Scientist: The target is 50S ribosomal protein L17 from an unclassified member of the Parcubacteria group.

Target sequence: MRHRRAKFTLSRTPAERRALARKLGIALITHGKIATTPARAQFVRQFVEPLVTTAKANTLTSRRRLIAALGNRQAAALLLKRADAYRSRPGGYTRMTRLPTHRSGDHAPQVLIEFV

Starting minibinder sequence: QFIVEDEEEMKPFLDTPADRALFRKLNEAVRSGDEEAYIKYSRQFGAMIDRKFAEDEAAARAQQ

Computed backbone of the complex, before any changes:
Amino acid sequence: MRHRRAKFTLSRTPAERRALARKLGIALITHGKIATTPARAQFVRQFVEPLVTTAKANTLTSRRRLIAALGNRQAAALLLKRADAYRSRPGGYTRMTRLPTHRSGDHAPQVLIEFV
Amino acid sequence: QFIVEDEEEMKPFLDTPADRALFRKLNEAVRSGDEEAYIKYSRQFGAMIDRKFAEDEAAARAQQ
């Protein structure tokens, strides 16, 4: 029902959302930090933070889940390694910092999201 | 510091006028330097994203 209703609104397919999540998540995991818009930063945070929690379990099942979520074995392996540093951390594995750039473009405010 | 190059990717999450209004409020809070508004609207935007992901997951399970 929702899939047909989505065709009458401006909504996008789950596949488009998943593709965006993977693209931004892999970039954040690979580089440790990215500078992007406030909306994209908050979006990638919602995607990646639960994956860190999954990675902390450090089991075969957790590795398989990370590969499935990211669609990228190398990014999954890197997140597993990174998550070891967060074993004792209760949460908040990323931080978002507003960047003081407001003249690069009209409506392109910048936020840095990075692993703590 | 790295920048993701695809600039228009949030459109799949902005389905309703309320989603778009929240998107604008978040951007305005960052632009204005209003820390309290930024924290508030970042949290609300995150909650909206979580709901969209939950909806997508539920739809995927219904297709099985």

All structures and outcomes here are computed predictions, with nothing measured.

The first design is D34E+F45Y. Binder D34 has no steady target contact, while F45, in helix 3, rests against target A39 and Q42. How would you characterise the binding outcome?

Colleague: Greatly impaired binding is predicted, so the starting sequence remains the working design. No reliable pose emerges. The added hydroxyl may suit the surface at target A39 poorly, though D34E could also contribute.

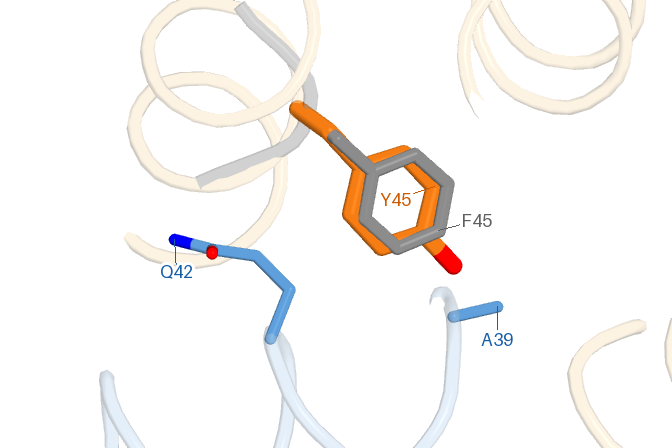
Binder F45Y beside target A39 and Q42, with the old side chain gray, the new one orange and target residues blue. Throughout, dashed lines are the polar contacts of just the one model drawn; the discussion ignores those that don't recur across predictions.

Scientist: E8M+F45N replaces that same phenylalanine, plus binder E8, which has no regular partner. How does it stack up against the working design?

Colleague: Far behind in predicted binding, with no dependable placement. Both replacements for binder F45 add polarity, suggesting a nonpolar ring is preferred, but neither is tested alone.

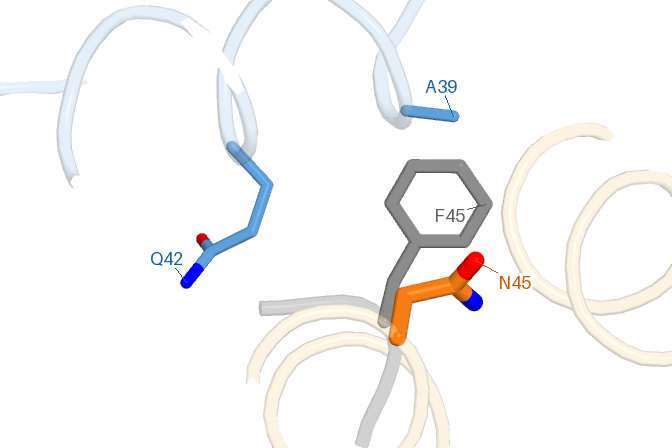
Binder F45N with target A39 and Q42.

Scientist: Binder E7 makes no lasting contact, whereas D56 touches target P14 and forms a salt bridge with R17. How would E7D+D56L change the interaction?

Colleague: It would be expected to weaken it sharply. The pose is uncertain, but leucine cannot pair with the charge of target R17, a plausible cost.

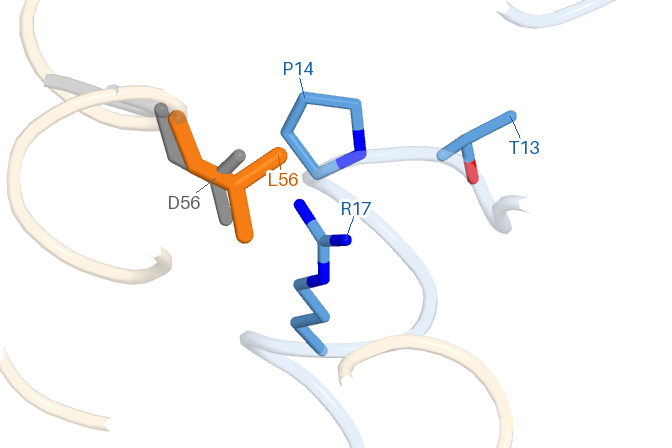
Binder D56L laid onto the earlier design's pose, near target T13, P14 and R17.

Scientist: Next is D6L+E8L. Binder D6 has a backbone hydrogen bond with target R40, and E8 is unengaged. What is the outcome?

Colleague: Impaired binding, as modelled. Binder L6 meets target K23 and L24, binder L8 meets target A19, L20 and K23, and both have backbone hydrogen bonds with R40. However, binder E9 loses its contact with target L20 and its salt bridge to K23, which may outweigh the new packing.

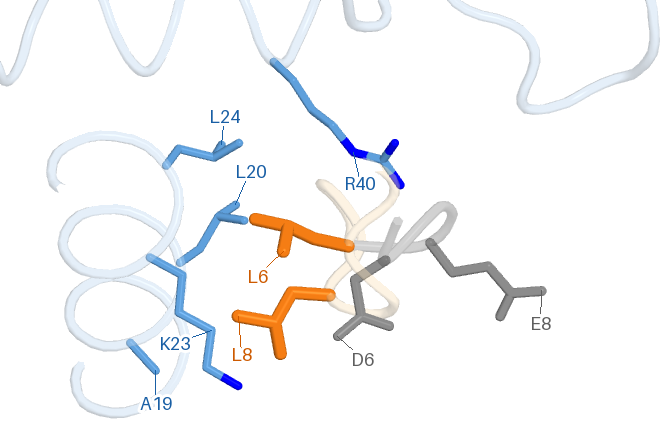
Binder D6L+E8L among target A19, L20, K23, L24 and R40.

Scientist: E9V+F53I replaces that glutamate, along with binder F53, which lies against target F43. Where does it stand?

Colleague: Far behind the working design, by prediction, and without a trustworthy pose. Losing the charge that pairs with target K23 could matter, as could putting two beta-branched residues into helices.

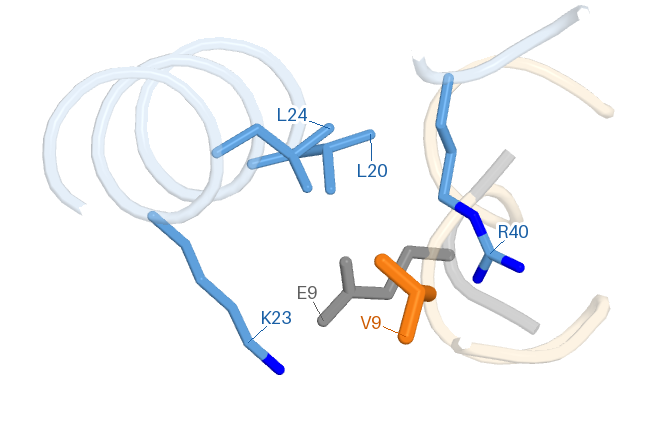
Binder E9V near target L20, K23, L24 and R40.

Scientist: What would D6E+F23L do to the interaction? Binder D6 has its backbone bond with target R40, and F23, in helix 2, touches target A39.

Colleague: It likely wouldn't change it, according to the prediction, so neither substitution is kept. Binder E6 settles against target T37, while binder L23 only grazes target A39. The ring at binder position 23 seems dispensable.

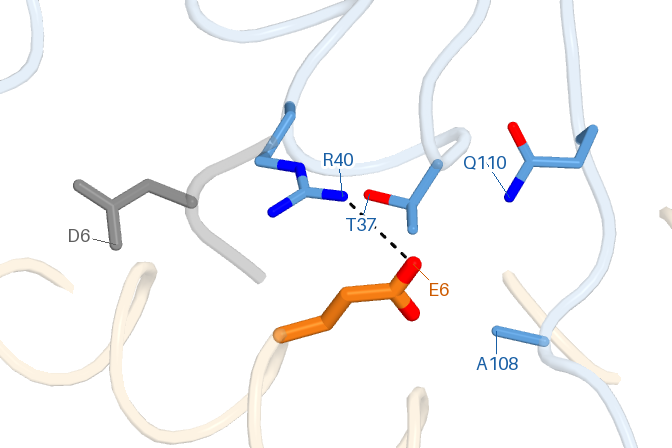
Binder D6E, with the old binder laid onto the new pose, near target T37, R40, A108 and Q110.

Scientist: V30T+D56A alters binder V30, nestled against target P38, R98 and P109, and binder D56, the partner of target P14 and R17. How does binding fare?

Colleague: Severely impaired in the prediction, with no convincing pose. Threonine brings a hydroxyl toward nonpolar proline rings, and alanine cannot form a salt bridge. Either might be responsible.

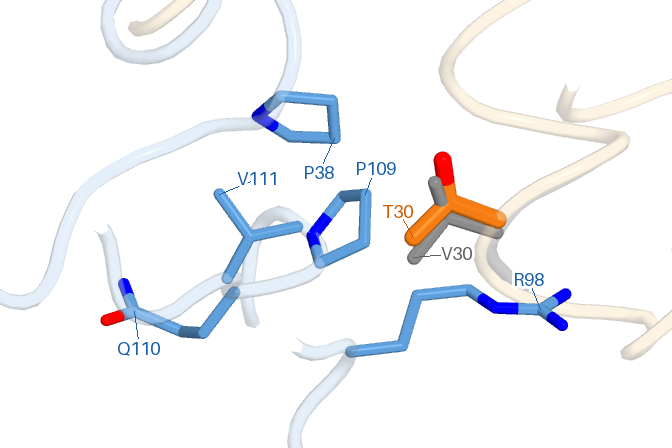
Binder V30T beside target P38, R98 and P109.

Scientist: Binder I3, in the opening loop, touches target A35, and binder F53 touches target F43. How does I3P+F53M compare?

Colleague: It is ahead on predicted binding and becomes the working design. Binder P3 has no steady contact, and M53 lies against target R17. Flexible methionine may fit well along the arginine's hydrocarbon stem, although proline's restriction of the loop could also help.

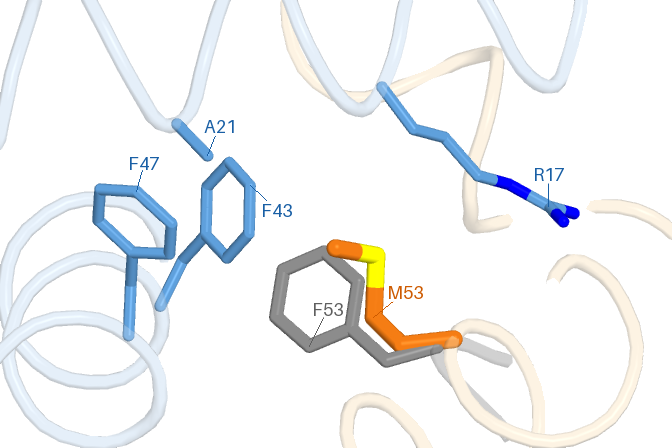
Binder F53M with target R17, A21, F43 and F47.

Scientist: Binder D6 now touches and hydrogen bonds to target T37 and forms a salt bridge with R40. Binder E9 touches target L20 and pairs with K23 and R40. How would D6A+E9A affect the interaction?

Colleague: It would weaken it greatly, the prediction says, leaving no reliable pose. Alanines offer neither charge nor reach, so helix 1 probably loses its hold on this basic patch.

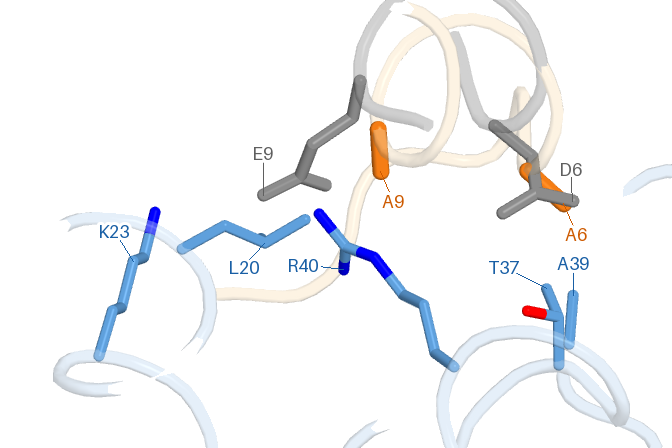
Binder D6A+E9A near target L20, K23, T37 and R40.

Scientist: D6E+E35Y lengthens that same aspartate and replaces binder E35, which has a salt bridge to target R98. How would you describe the result?

Colleague: Impaired binding is predicted. Binder E6 keeps its contacts with target T37 but loses the bridge to R40. Binder Y35 finds no steady partner, and I49 parts from target Q46. Either missing salt bridge could explain the decline.

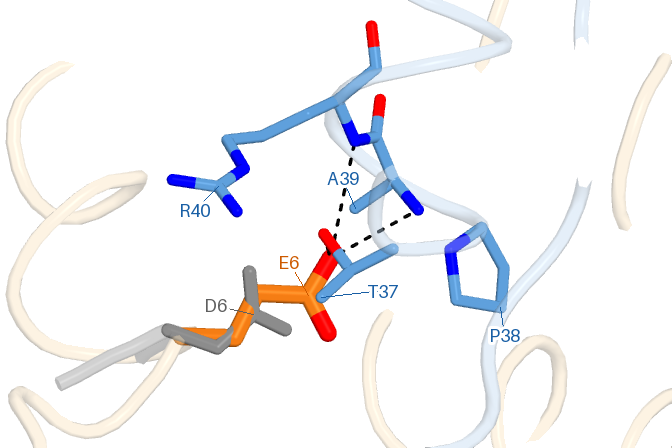
Binder D6E beside target T37, P38, A39 and R40.

Scientist: Binder F2 now lacks a stable contact, while E9 still engages target L20, K23 and R40. How does F2P+E9Y stack up?

Colleague: Ahead in modelled binding, so both substitutions join the working design. Binder P2 stays unengaged, and Y9 rests on target L20 and R40 without the salt bridges. Binder P12 also gains contact with target L20, and binder M53 with target Q46. A ring spanning leucine and arginine may compensate for the lost charge, though the proline's share is unknown.

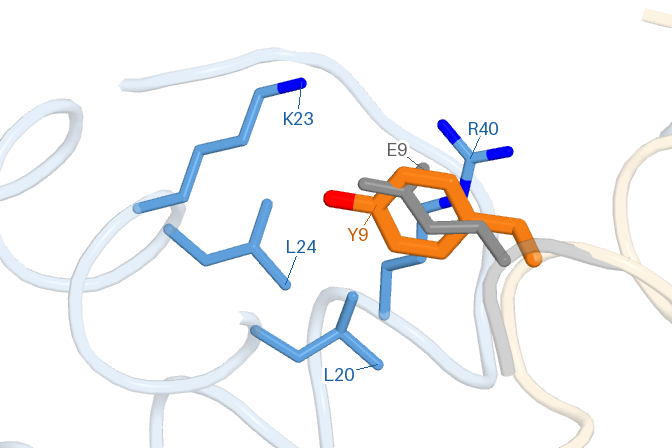
Binder E9Y with target L20, K23, L24 and R40.

Scientist: Binder F23 touches target A39, and binder I49 sits against target F43 and Q46. How would F23H+I49M change the interaction?

Colleague: It would strengthen it, as computed, and this becomes the working design. Binder H23 only brushes target A39, while binder M49 meets target Q42 and F43. Binder S42 gains a hydrogen bond to target Q42, binder G46 a backbone hydrogen bond with target Q46, and binder M53 returns to target R17.

Some packing disappears: binder M10, P12 and F45 part from target F43, L20 and Q42, respectively. Unbranched methionine may let helix 3 seat better, but its effect isn't isolated.

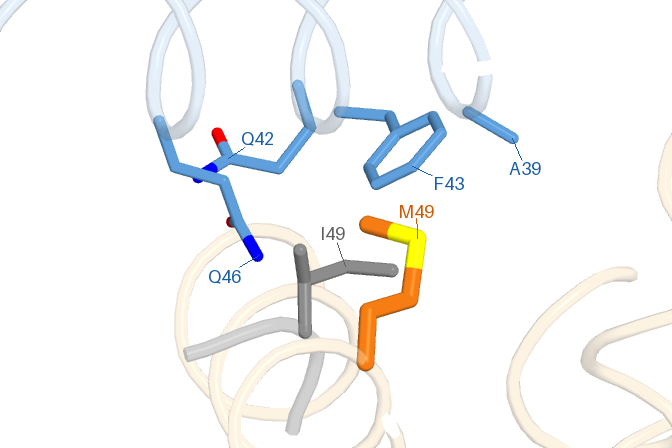
Binder I49M among target A39, Q42, F43 and Q46.

Scientist: Y9F+M53G changes the binder's ring on target L20 and R40 and its methionine on target R17. What happens to binding?

Colleague: It is heavily impaired in the prediction, and the pose shifts. Binder F9 keeps both partners and adds target F43, but binder G53 scarcely reaches target Q46. Binder M10 and F13 lose target R40 and L20, respectively, and binder D15 loses its salt bridge to target R17. Glycine removes packing and may loosen the helix, although the missing tyrosine hydroxyl could matter too.

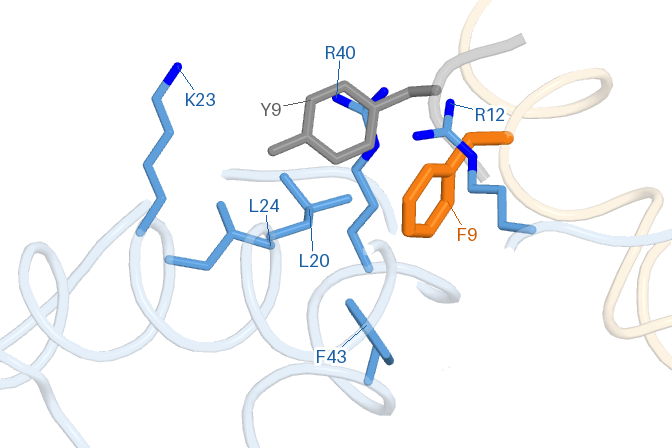
Binder Y9F near target L20, R40 and F43.

Scientist: Binder D6 still holds target T37 and R40, and binder E7 has no steady partner. What would D6E+E7D do?

Colleague: It would be expected to weaken the interaction greatly. Binder E6 only skims target R40, and binder D7 remains unengaged. Binder F13 leaves target L20, and binder V30 loses its backbone hydrogen bond with target R98. Aspartate's length seems important once it links target T37 and R40, which could explain why glutamate is tolerated in the starting design, where that arrangement is absent.

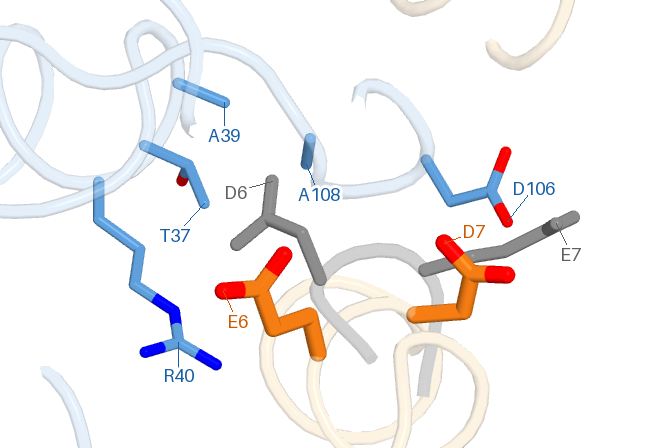
Binder D6E+E7D near target T37, A39 and R40.

Scientist: Consider Y9E+V30A. Binder Y9 covers target L20 and R40, while binder V30 has that backbone bond and fits against target P38, R98 and P109. Where does this design land?

Colleague: Far behind the working design on predicted binding, with no credible pose. Earlier designs accommodate binder E9, so suspicion falls on alanine's reduced packing, though the surrounding sequence has changed.

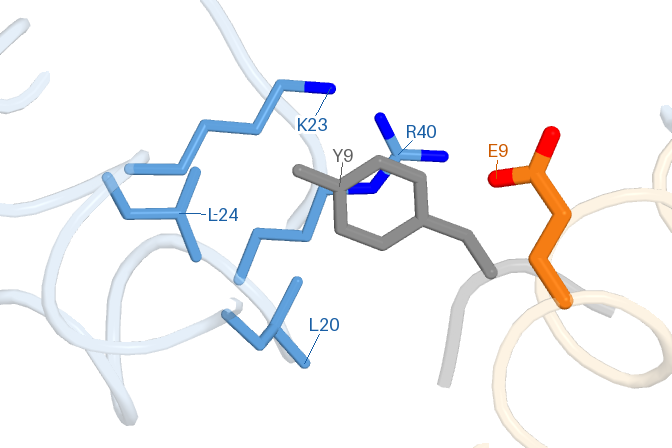
Binder Y9E laid onto the earlier design's pose, beside target L20, K23, L24 and R40.

Scientist: Y9N+V30Y replaces the same two binder residues, starting from the same contacts. How would you characterise it?

Colleague: Strongly impaired binding is predicted, with a shifted pose. Binder N9 hardly reaches target L20 and R40. Binder Y30 touches target P38, R98, Q110 and V111, keeps the backbone bond, and hydrogen bonds to the backbones of target R98 and Q110. Binder P2 picks up target K33, but binder D6 loses target T37 and R40. The bulky tyrosine may gain local contacts at helix 1's expense, or asparagine may be too small to secure that helix.

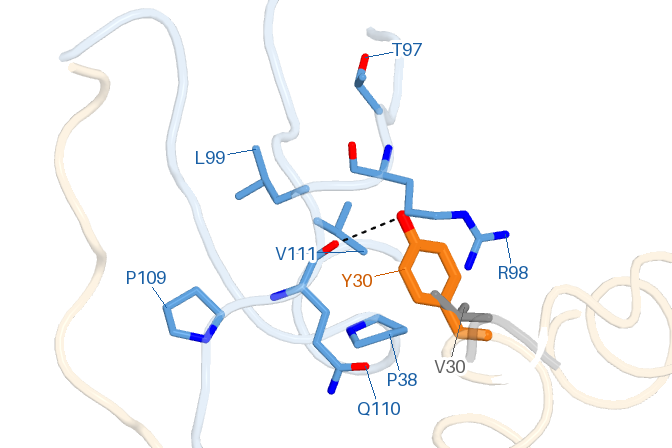
Binder V30Y among target P38, R98, Q110 and V111.

Scientist: Which design is best overall?

Colleague: The working design carrying F2P+I3P+E9Y+F23H+I49M+F53M. Its predicted binding is far better than the starting design's, and its interface is modelled with confidence.

Final sequence: QPPVEDEEYMKPFLDTPADRALHRKLNEAVRSGDEEAYIKYSRQFGAMMDRKMAEDEAAARAQQ

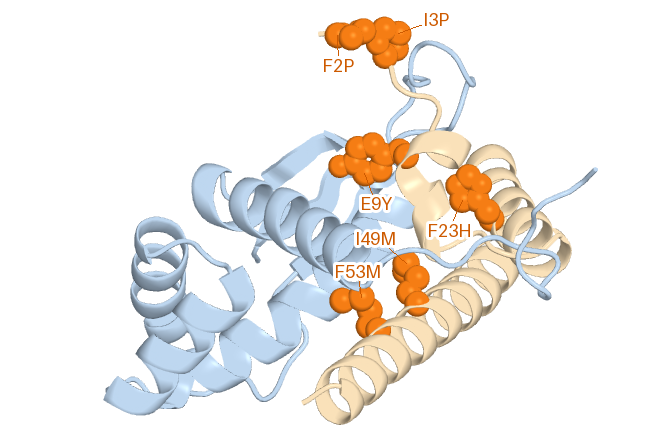
The whole final complex, with the target pale blue, the binder pale orange and side chains that differ from the start as orange spheres.

Scientist: What does this target want from a binder?

Colleague: The predictions favor well-placed acids beside its arginines, supported by nonpolar packing, though paired substitutions leave individual preferences tentative. In helix 1, that means short, acidic D6 for target T37 and R40, tyrosine at position 9 across target L20 and R40, and hydrophobic M10 and F13 alongside. Binder D15 and D56 both pair with target R17.

In helix 2, they favor compact, nonpolar V30 against target P38, R98 and P109. In helix 3, they favor phenylalanine at 45, flexible methionines at 49 and 53, and hydrogen bonds to target Q42 and Q46.

They argue against stripping the charge from binder D6 or D56, lengthening D6 once it is seated, adding polarity at 30 or 45, shrinking or enlarging V30, and putting glycine at 53.